The target is the MftR C-terminal domain-containing protein from Jatrophihabitans.

Target sequence: MAYDAWSGPARALARAVDTAVRAALADDLAGFTDVATELRRVEPEVLAVLLGTMTQALLERTHPDGLDSDDAEQVLAACERAAVWYPGYERDVAVLALVGALGVHPGDDGQSGGTPRVAPAAVAEHGLLLVATLLPAPRDLAPLVDAALRELHRAQTVELP

Starting minibinder: RRRRWARLGWSERRPHFARLEERLLEILEEAEENGLSPEEVDRRFREAFRRFEEAIDEAVRAQ

Predicted complex (target, then binder):
Amino acid sequence: MAYDAWSGPARALARAVDTAVRAALADDLAGFTDVATELRRVEPEVLAVLLGTMTQALLERTHPDGLDSDDAEQVLAACERAAVWYPGYERDVAVLALVGALGVHPGDDGQSGGTPRVAPAAVAEHGLLLVATLLPAPRDLAPLVDAALRELHRAQTVELP
Amino acid sequence: RRRRWARLGWSERRPHFARLEERLLEILEEAEENGLSPEEVDRRFREAFRRFEEAIDEAVRAQ
Repeated sequence: MAYDAWSGPARALARAVDTAVRAALADDLAGFTDVATELRRVEPEVLAVLLGTMTQALLERTHPDGLDSDDAEQVLAACERAAVWYPGYERDVAVLALVGALGVHPGDDGQSGGTPRVAPAAVAEHGLLLVATLLPAPRDLAPLVDAALRELHRAQTVELP
Repeated sequence: RRRRWARLGWSERRPHFARLEERLLEILEEAEENGLSPEEVDRRFREAFRRFEEAIDEAVRAQ
């Protein structure tokens, strides 16, 4: 797998996110559910920042001049259409996941903080669905995960002035 | 006619989205605790987005 530059928990996280997104791309409910269950062991804030960073990067590529409410509704509609295989899809949770991704910055305190805790597993699952929806091609996934992990790692190791 | 969100750069928009996220989370928590109907949740979501867009408009005017 492409994440050999990472080790330990970071590599395990990268592989799990990669597998979950690929399961969503394949409409694989059993595979998605299994990995989403594994991801519940990850600190919710860490997972939210990782998935939000990935989603934001994808949106910046497709909307370099910015995003408006019509664009956001189109993203949500695409996600709903792509997630018909998934009985756990809820529009309100997808809205929350998208808004959260647009508000994330890697400099957030990844060790604690104000990430949403109500239904954290559901928010993470919808974040994975958003990434799958926005991903241009499966080959783009590994570099995207890697870049988002680098942003998260960088933010956690930078000493504040 | 210019799109409101696009008139702010990504870094200027981000705090507004973070505040919106907090509000949406509060609404969902209240819905779970107090049994809000789906219609009431939808109404509160729409109100939260309206206030968010008003904040964006104010930020654009301040540029």

Every structure and binding outcome described here was predicted by computer rather than measured.

## Variant 1

L20F + E21R + L25K, in the binder's first helix, was predicted to impair binding severely. The original residues had rested against target V99, G100 and L96, respectively, and the variant found no reliable pose. Two long, positive side chains may have suited this nonpolar patch poorly.

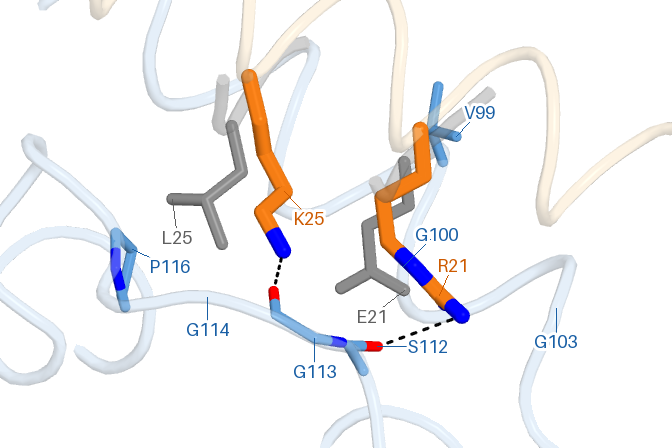
E21R and L25K near target V99, G100 and P116, with old side chains gray, new ones orange and target residues blue. The close-ups each come from a single predicted structure, whose polar contacts are dashed; the text follows the consensus of the predictions, so the two can differ.

## Variant 2

W10Y, in helix 1, left predicted binding about the same. Tryptophan had touched target Q56, L59, E60 and L102, while the smaller tyrosine kept only E60, suggesting that the wider footprint was dispensable. The starting sequence remained the working design.

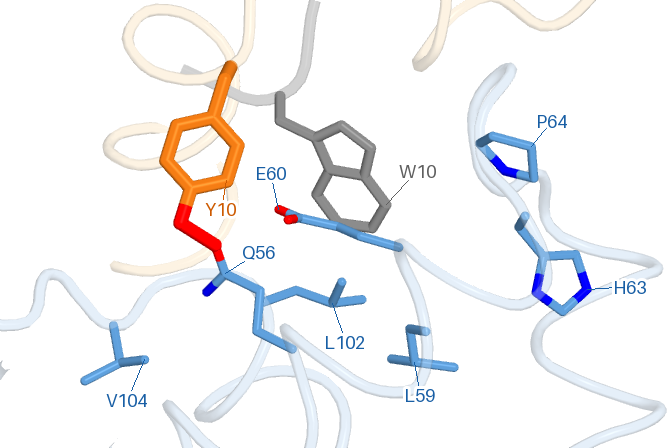
W10Y beside target Q56, L59, E60 and L102.

## Variant 3

F17L + F45H + F49Y, spanning both helices, was predicted to impair binding greatly. Binder F17 had covered target L102, while F45 and F49 shared target V95. No convincing complex formed, perhaps because more polar rings fitted that greasy surface badly.

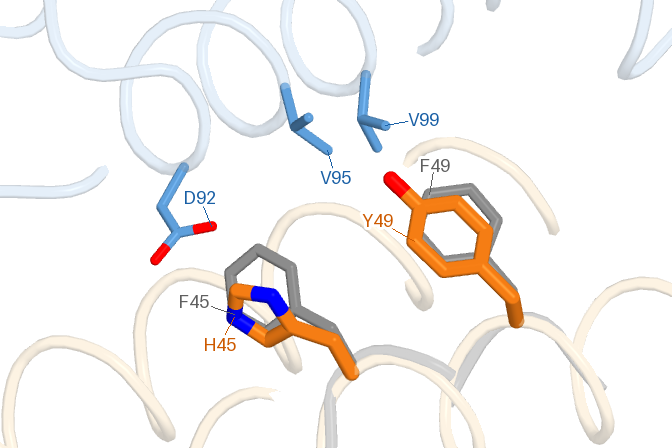
F49Y and F45H overlaid on the earlier pose, with target D92, V95 and V99.

## Variant 4

A6G + W10Y + E21H was predicted to improve binding and became the working design. In helix 1, H21 reached target L96 and V99 as well as the glutamate's old partner, G100. Y10 met target E60, G66 and L102 and hydrogen-bonded to the H63 backbone, while loop residue G6 only grazed target D65. Since W10Y alone had been neutral, the gain probably required at least one of its companions.

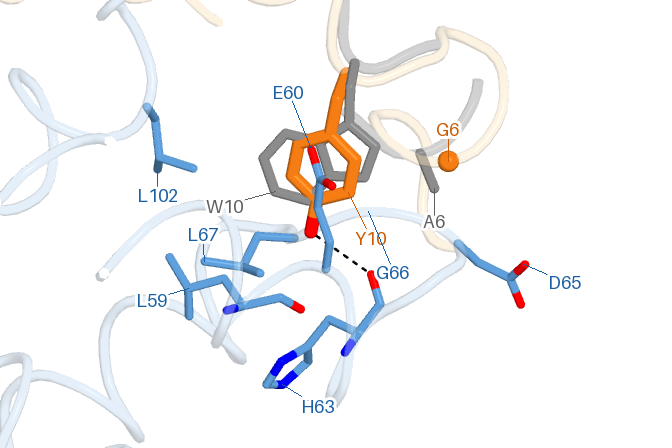
W10Y and A6G near target E60, H63, D65 and G66.

## Variant 5

The single helix 2 mutation E53V was predicted to impair binding sharply. The glutamate had merely brushed target S69, yet valine left no dependable pose. So faint a contact did not explain the loss.

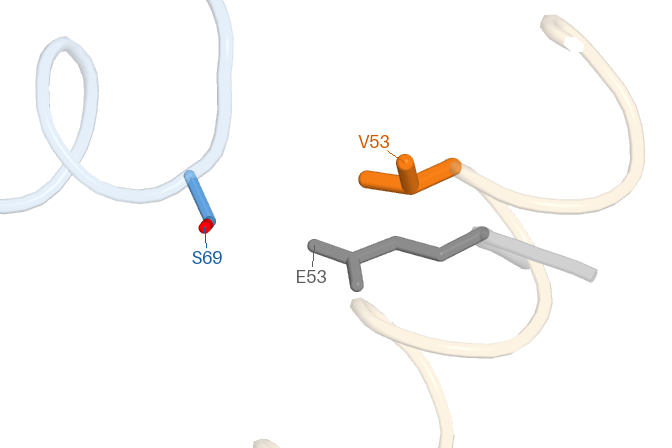
E53V beside target S69.

## Variant 6

Together, Y10M + R14E + F45L were predicted to impair binding heavily, leaving the pose unresolved. In helix 1, R14 had lain along target G103 to H105, hydrogen-bonding to Q56 and the V104 backbone. Glutamate cannot donate such bonds, though losing the rings at binder positions 10 and 45 may also have mattered.

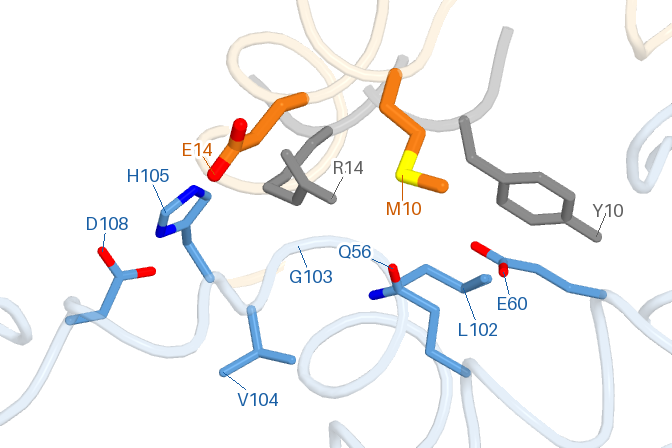
Y10M and R14E overlaid on the earlier pose, with target Q56, E60 and V104.

## Variant 7

Y10L + F17L + L25F, all in helix 1, was predicted to impair binding. L17 still met target L102, and F25 added target P116 to its contacts with L96 and V118. L10, however, lost the tyrosine's packing and hydrogen bond and only skimmed target Q56, a plausible cause of the decline. Binder L28 also lost hold of target L96.

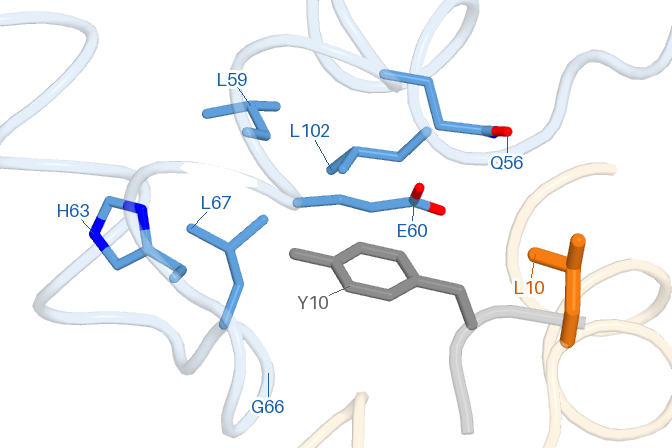
Y10L near target Q56, E60 and H63.

## Variant 8

E26P + L28R + F45I was predicted to impair binding drastically, with no trustworthy pose. Proline could have distorted helix 1, even at a position lacking steady target contact. Arginine put a charge where leucine had met target L96, and isoleucine removed the ring lying against target D92 and V95.

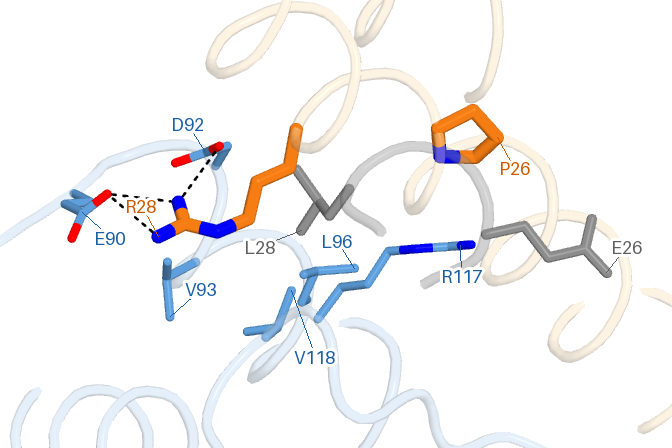
L28R and E26P near target D92, L96 and V118.

## Variant 9

F17L + L24S + F49Y was predicted to impair binding strongly, and the binder's placement became uncertain. Both L24 in helix 1 and F49 in helix 2 had touched target V99. Because a pose had survived F17L in variant 7, the new hydroxyls beside this nonpolar residue were the likelier culprits.

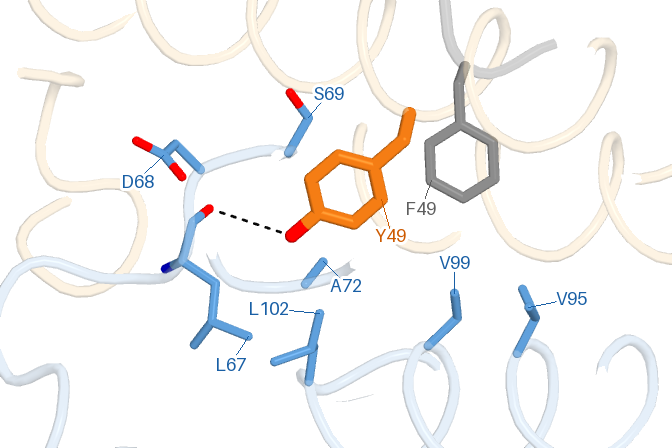
F49Y near target S69, V95 and V99.

## Variant 10

L24I was predicted to impair binding. Isoleucine reached target V95 and L96 as well as V99, but the binder shifted and its R14 lost target G103. Branching next to the helix backbone may have altered the fit, and the extra contacts did not compensate.

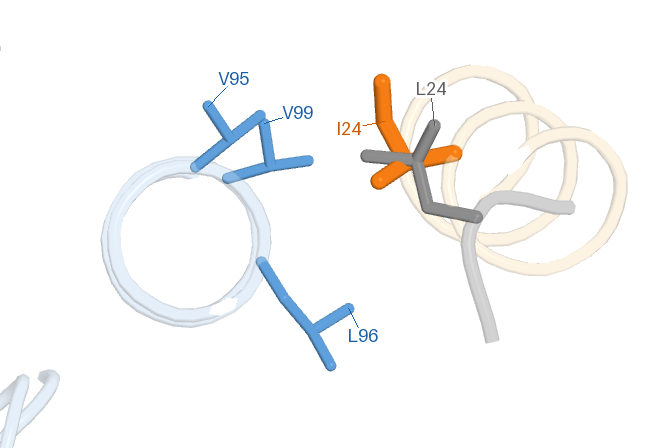
L24I beside target V95, L96 and V99.

## Variant 11

With A18E + E29Q + E53T, binding was predicted to be badly impaired, and no clear pose emerged. In helix 1, A18 had grazed target G103, and E29 had formed a salt bridge with target R117 that neutral glutamine could not keep. Yet replacing E53 alone had already been costly, so the bridge could not be singled out.

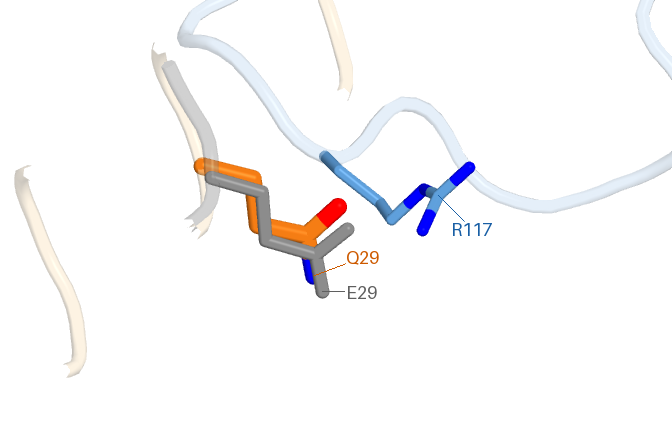
E29Q overlaid on the earlier pose, with target R117.

## Variant 12

R3G + Y10R + R61A made little difference to predicted binding and was not kept. Neither loop R3 nor helix 2's R61 had steadily touched the target. In a shifted pose, R10 traded the tyrosine's contacts for a salt bridge with target E60, suggesting that a ring was not essential there.

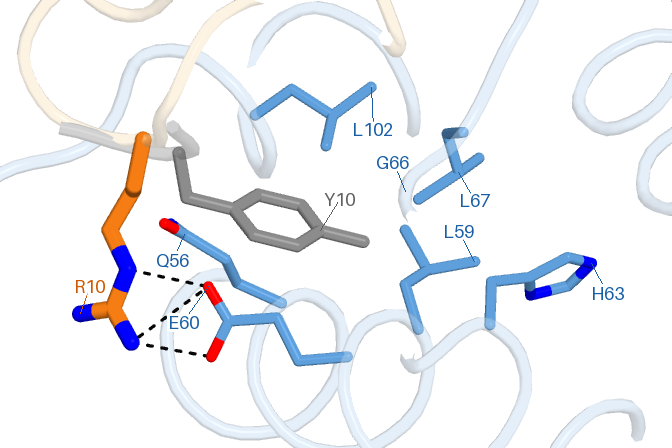
Y10R near target E60, H63 and L102.

## Variant 13

In helix 1, R14Y + L24E + E26K was predicted to impair binding severely, giving no credible complex. E26 had made no lasting contact. More likely causes were the loss of arginine's hydrogen bonds to target Q56 and V104, and the charge introduced beside target V99.

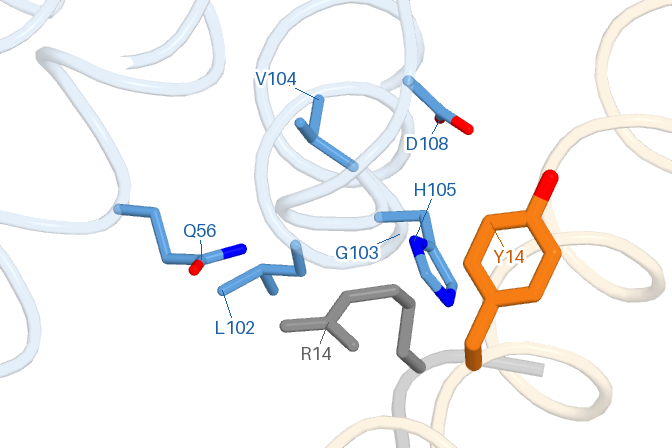
R14Y near target Q56, V104 and H105.

## Variant 14

R13M, in helix 1, was predicted to improve binding and joined the working design. Arginine had touched target G66, whereas methionine had no consistent partner. Elsewhere, binder W5 gained target A72 and binder F49 lost target V99. These contacts did not account for the gain.

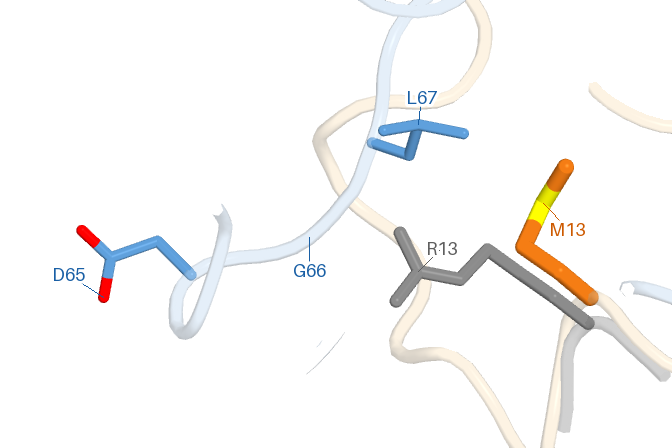
R13M near target D65, G66 and L67.

## Variant 15

Binding was predicted to improve with R2K + F17Y + L25V, and all three mutations were carried forward. In helix 1, Y17 kept a ring against target L102 and added a hydrogen bond to the L67 backbone, while V25 extended from target L96 to R117 and V118. Loop residue 2 remained peripheral. Either helix mutation could have helped, but neither was tested alone.

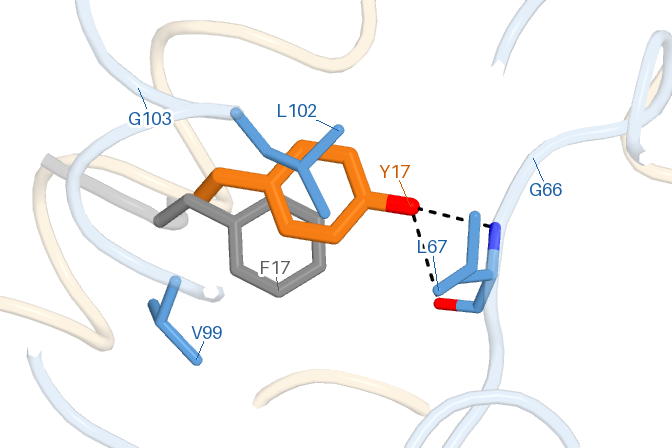
F17Y beside target L67 and L102.

## Variant 16

The loop mutation G6W was predicted to impair binding greatly. Like glycine, tryptophan only brushed target D65, but binder W5, Y10 and M13 lost target L67, P64 and G66, respectively, despite some new contacts nearby. The bulkier residue may have changed how the loop settled.

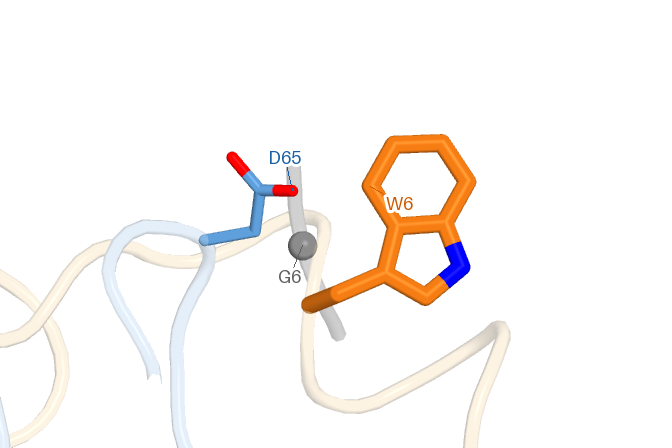
G6W near target D65, with the old binder overlaid on the new pose.

## Variant 17

Predicted binding was essentially unchanged by R3G, which was not adopted. This loop position swapped a glancing contact with target D68 for one with D65, and binder W5 lost target L67 at no evident cost.

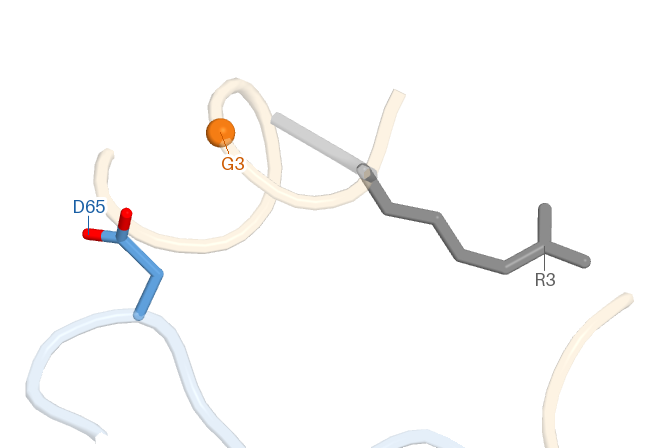
R3G near target D65, with the old binder overlaid on the new pose.

## What the predictions favored

The best design was variant 15, carrying R2K + A6G + W10Y + R13M + F17Y + E21H + L25V. It was predicted to bind far better than the start, with a confidently modelled interface.

Final sequence: RKRRWGRLGYSEMRPHYARLHERLVEILEEAEENGLSPEEVDRRFREAFRRFEEAIDEAVRAQ

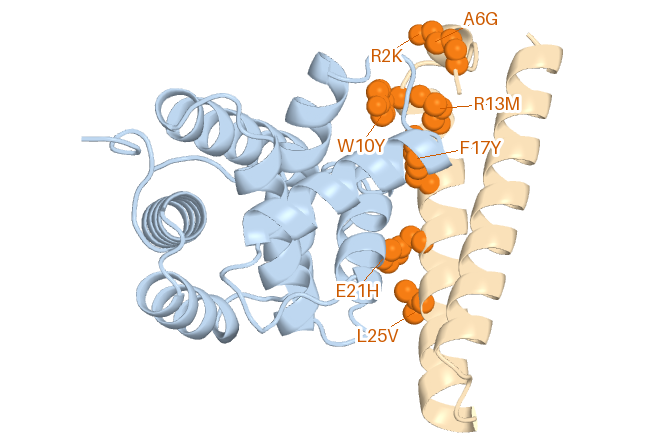
The final complex, with the target pale blue, the binder pale orange and mutated side chains as orange spheres.

The predictions favored uncharged, mostly hydrophobic side chains over target V95, L96 and V99, supplied by binder L20, H21, L24, V25, L28, F45 and F49. Only at position 24 was a preference isolated, for leucine over isoleucine.

Around that patch, they favored polar partners. Binder Y10, R14 and Y17 hydrogen-bonded to the target backbone at H63, V104 and L67, respectively, and binder E22 and E29 paired with target R117. Binder E53 hydrogen-bonded to target S69 in the final model, a possible clue to its sensitivity. Position 10 also accepted tryptophan or arginine, both of which reached target E60.

The changes to avoid, by these predictions, were tryptophan at loop position 6, replacement of E53, and combinations that removed R14 or the F45 ring or put charged or polar groups in place of the leucines and phenylalanines covering the target's hydrophobic patch.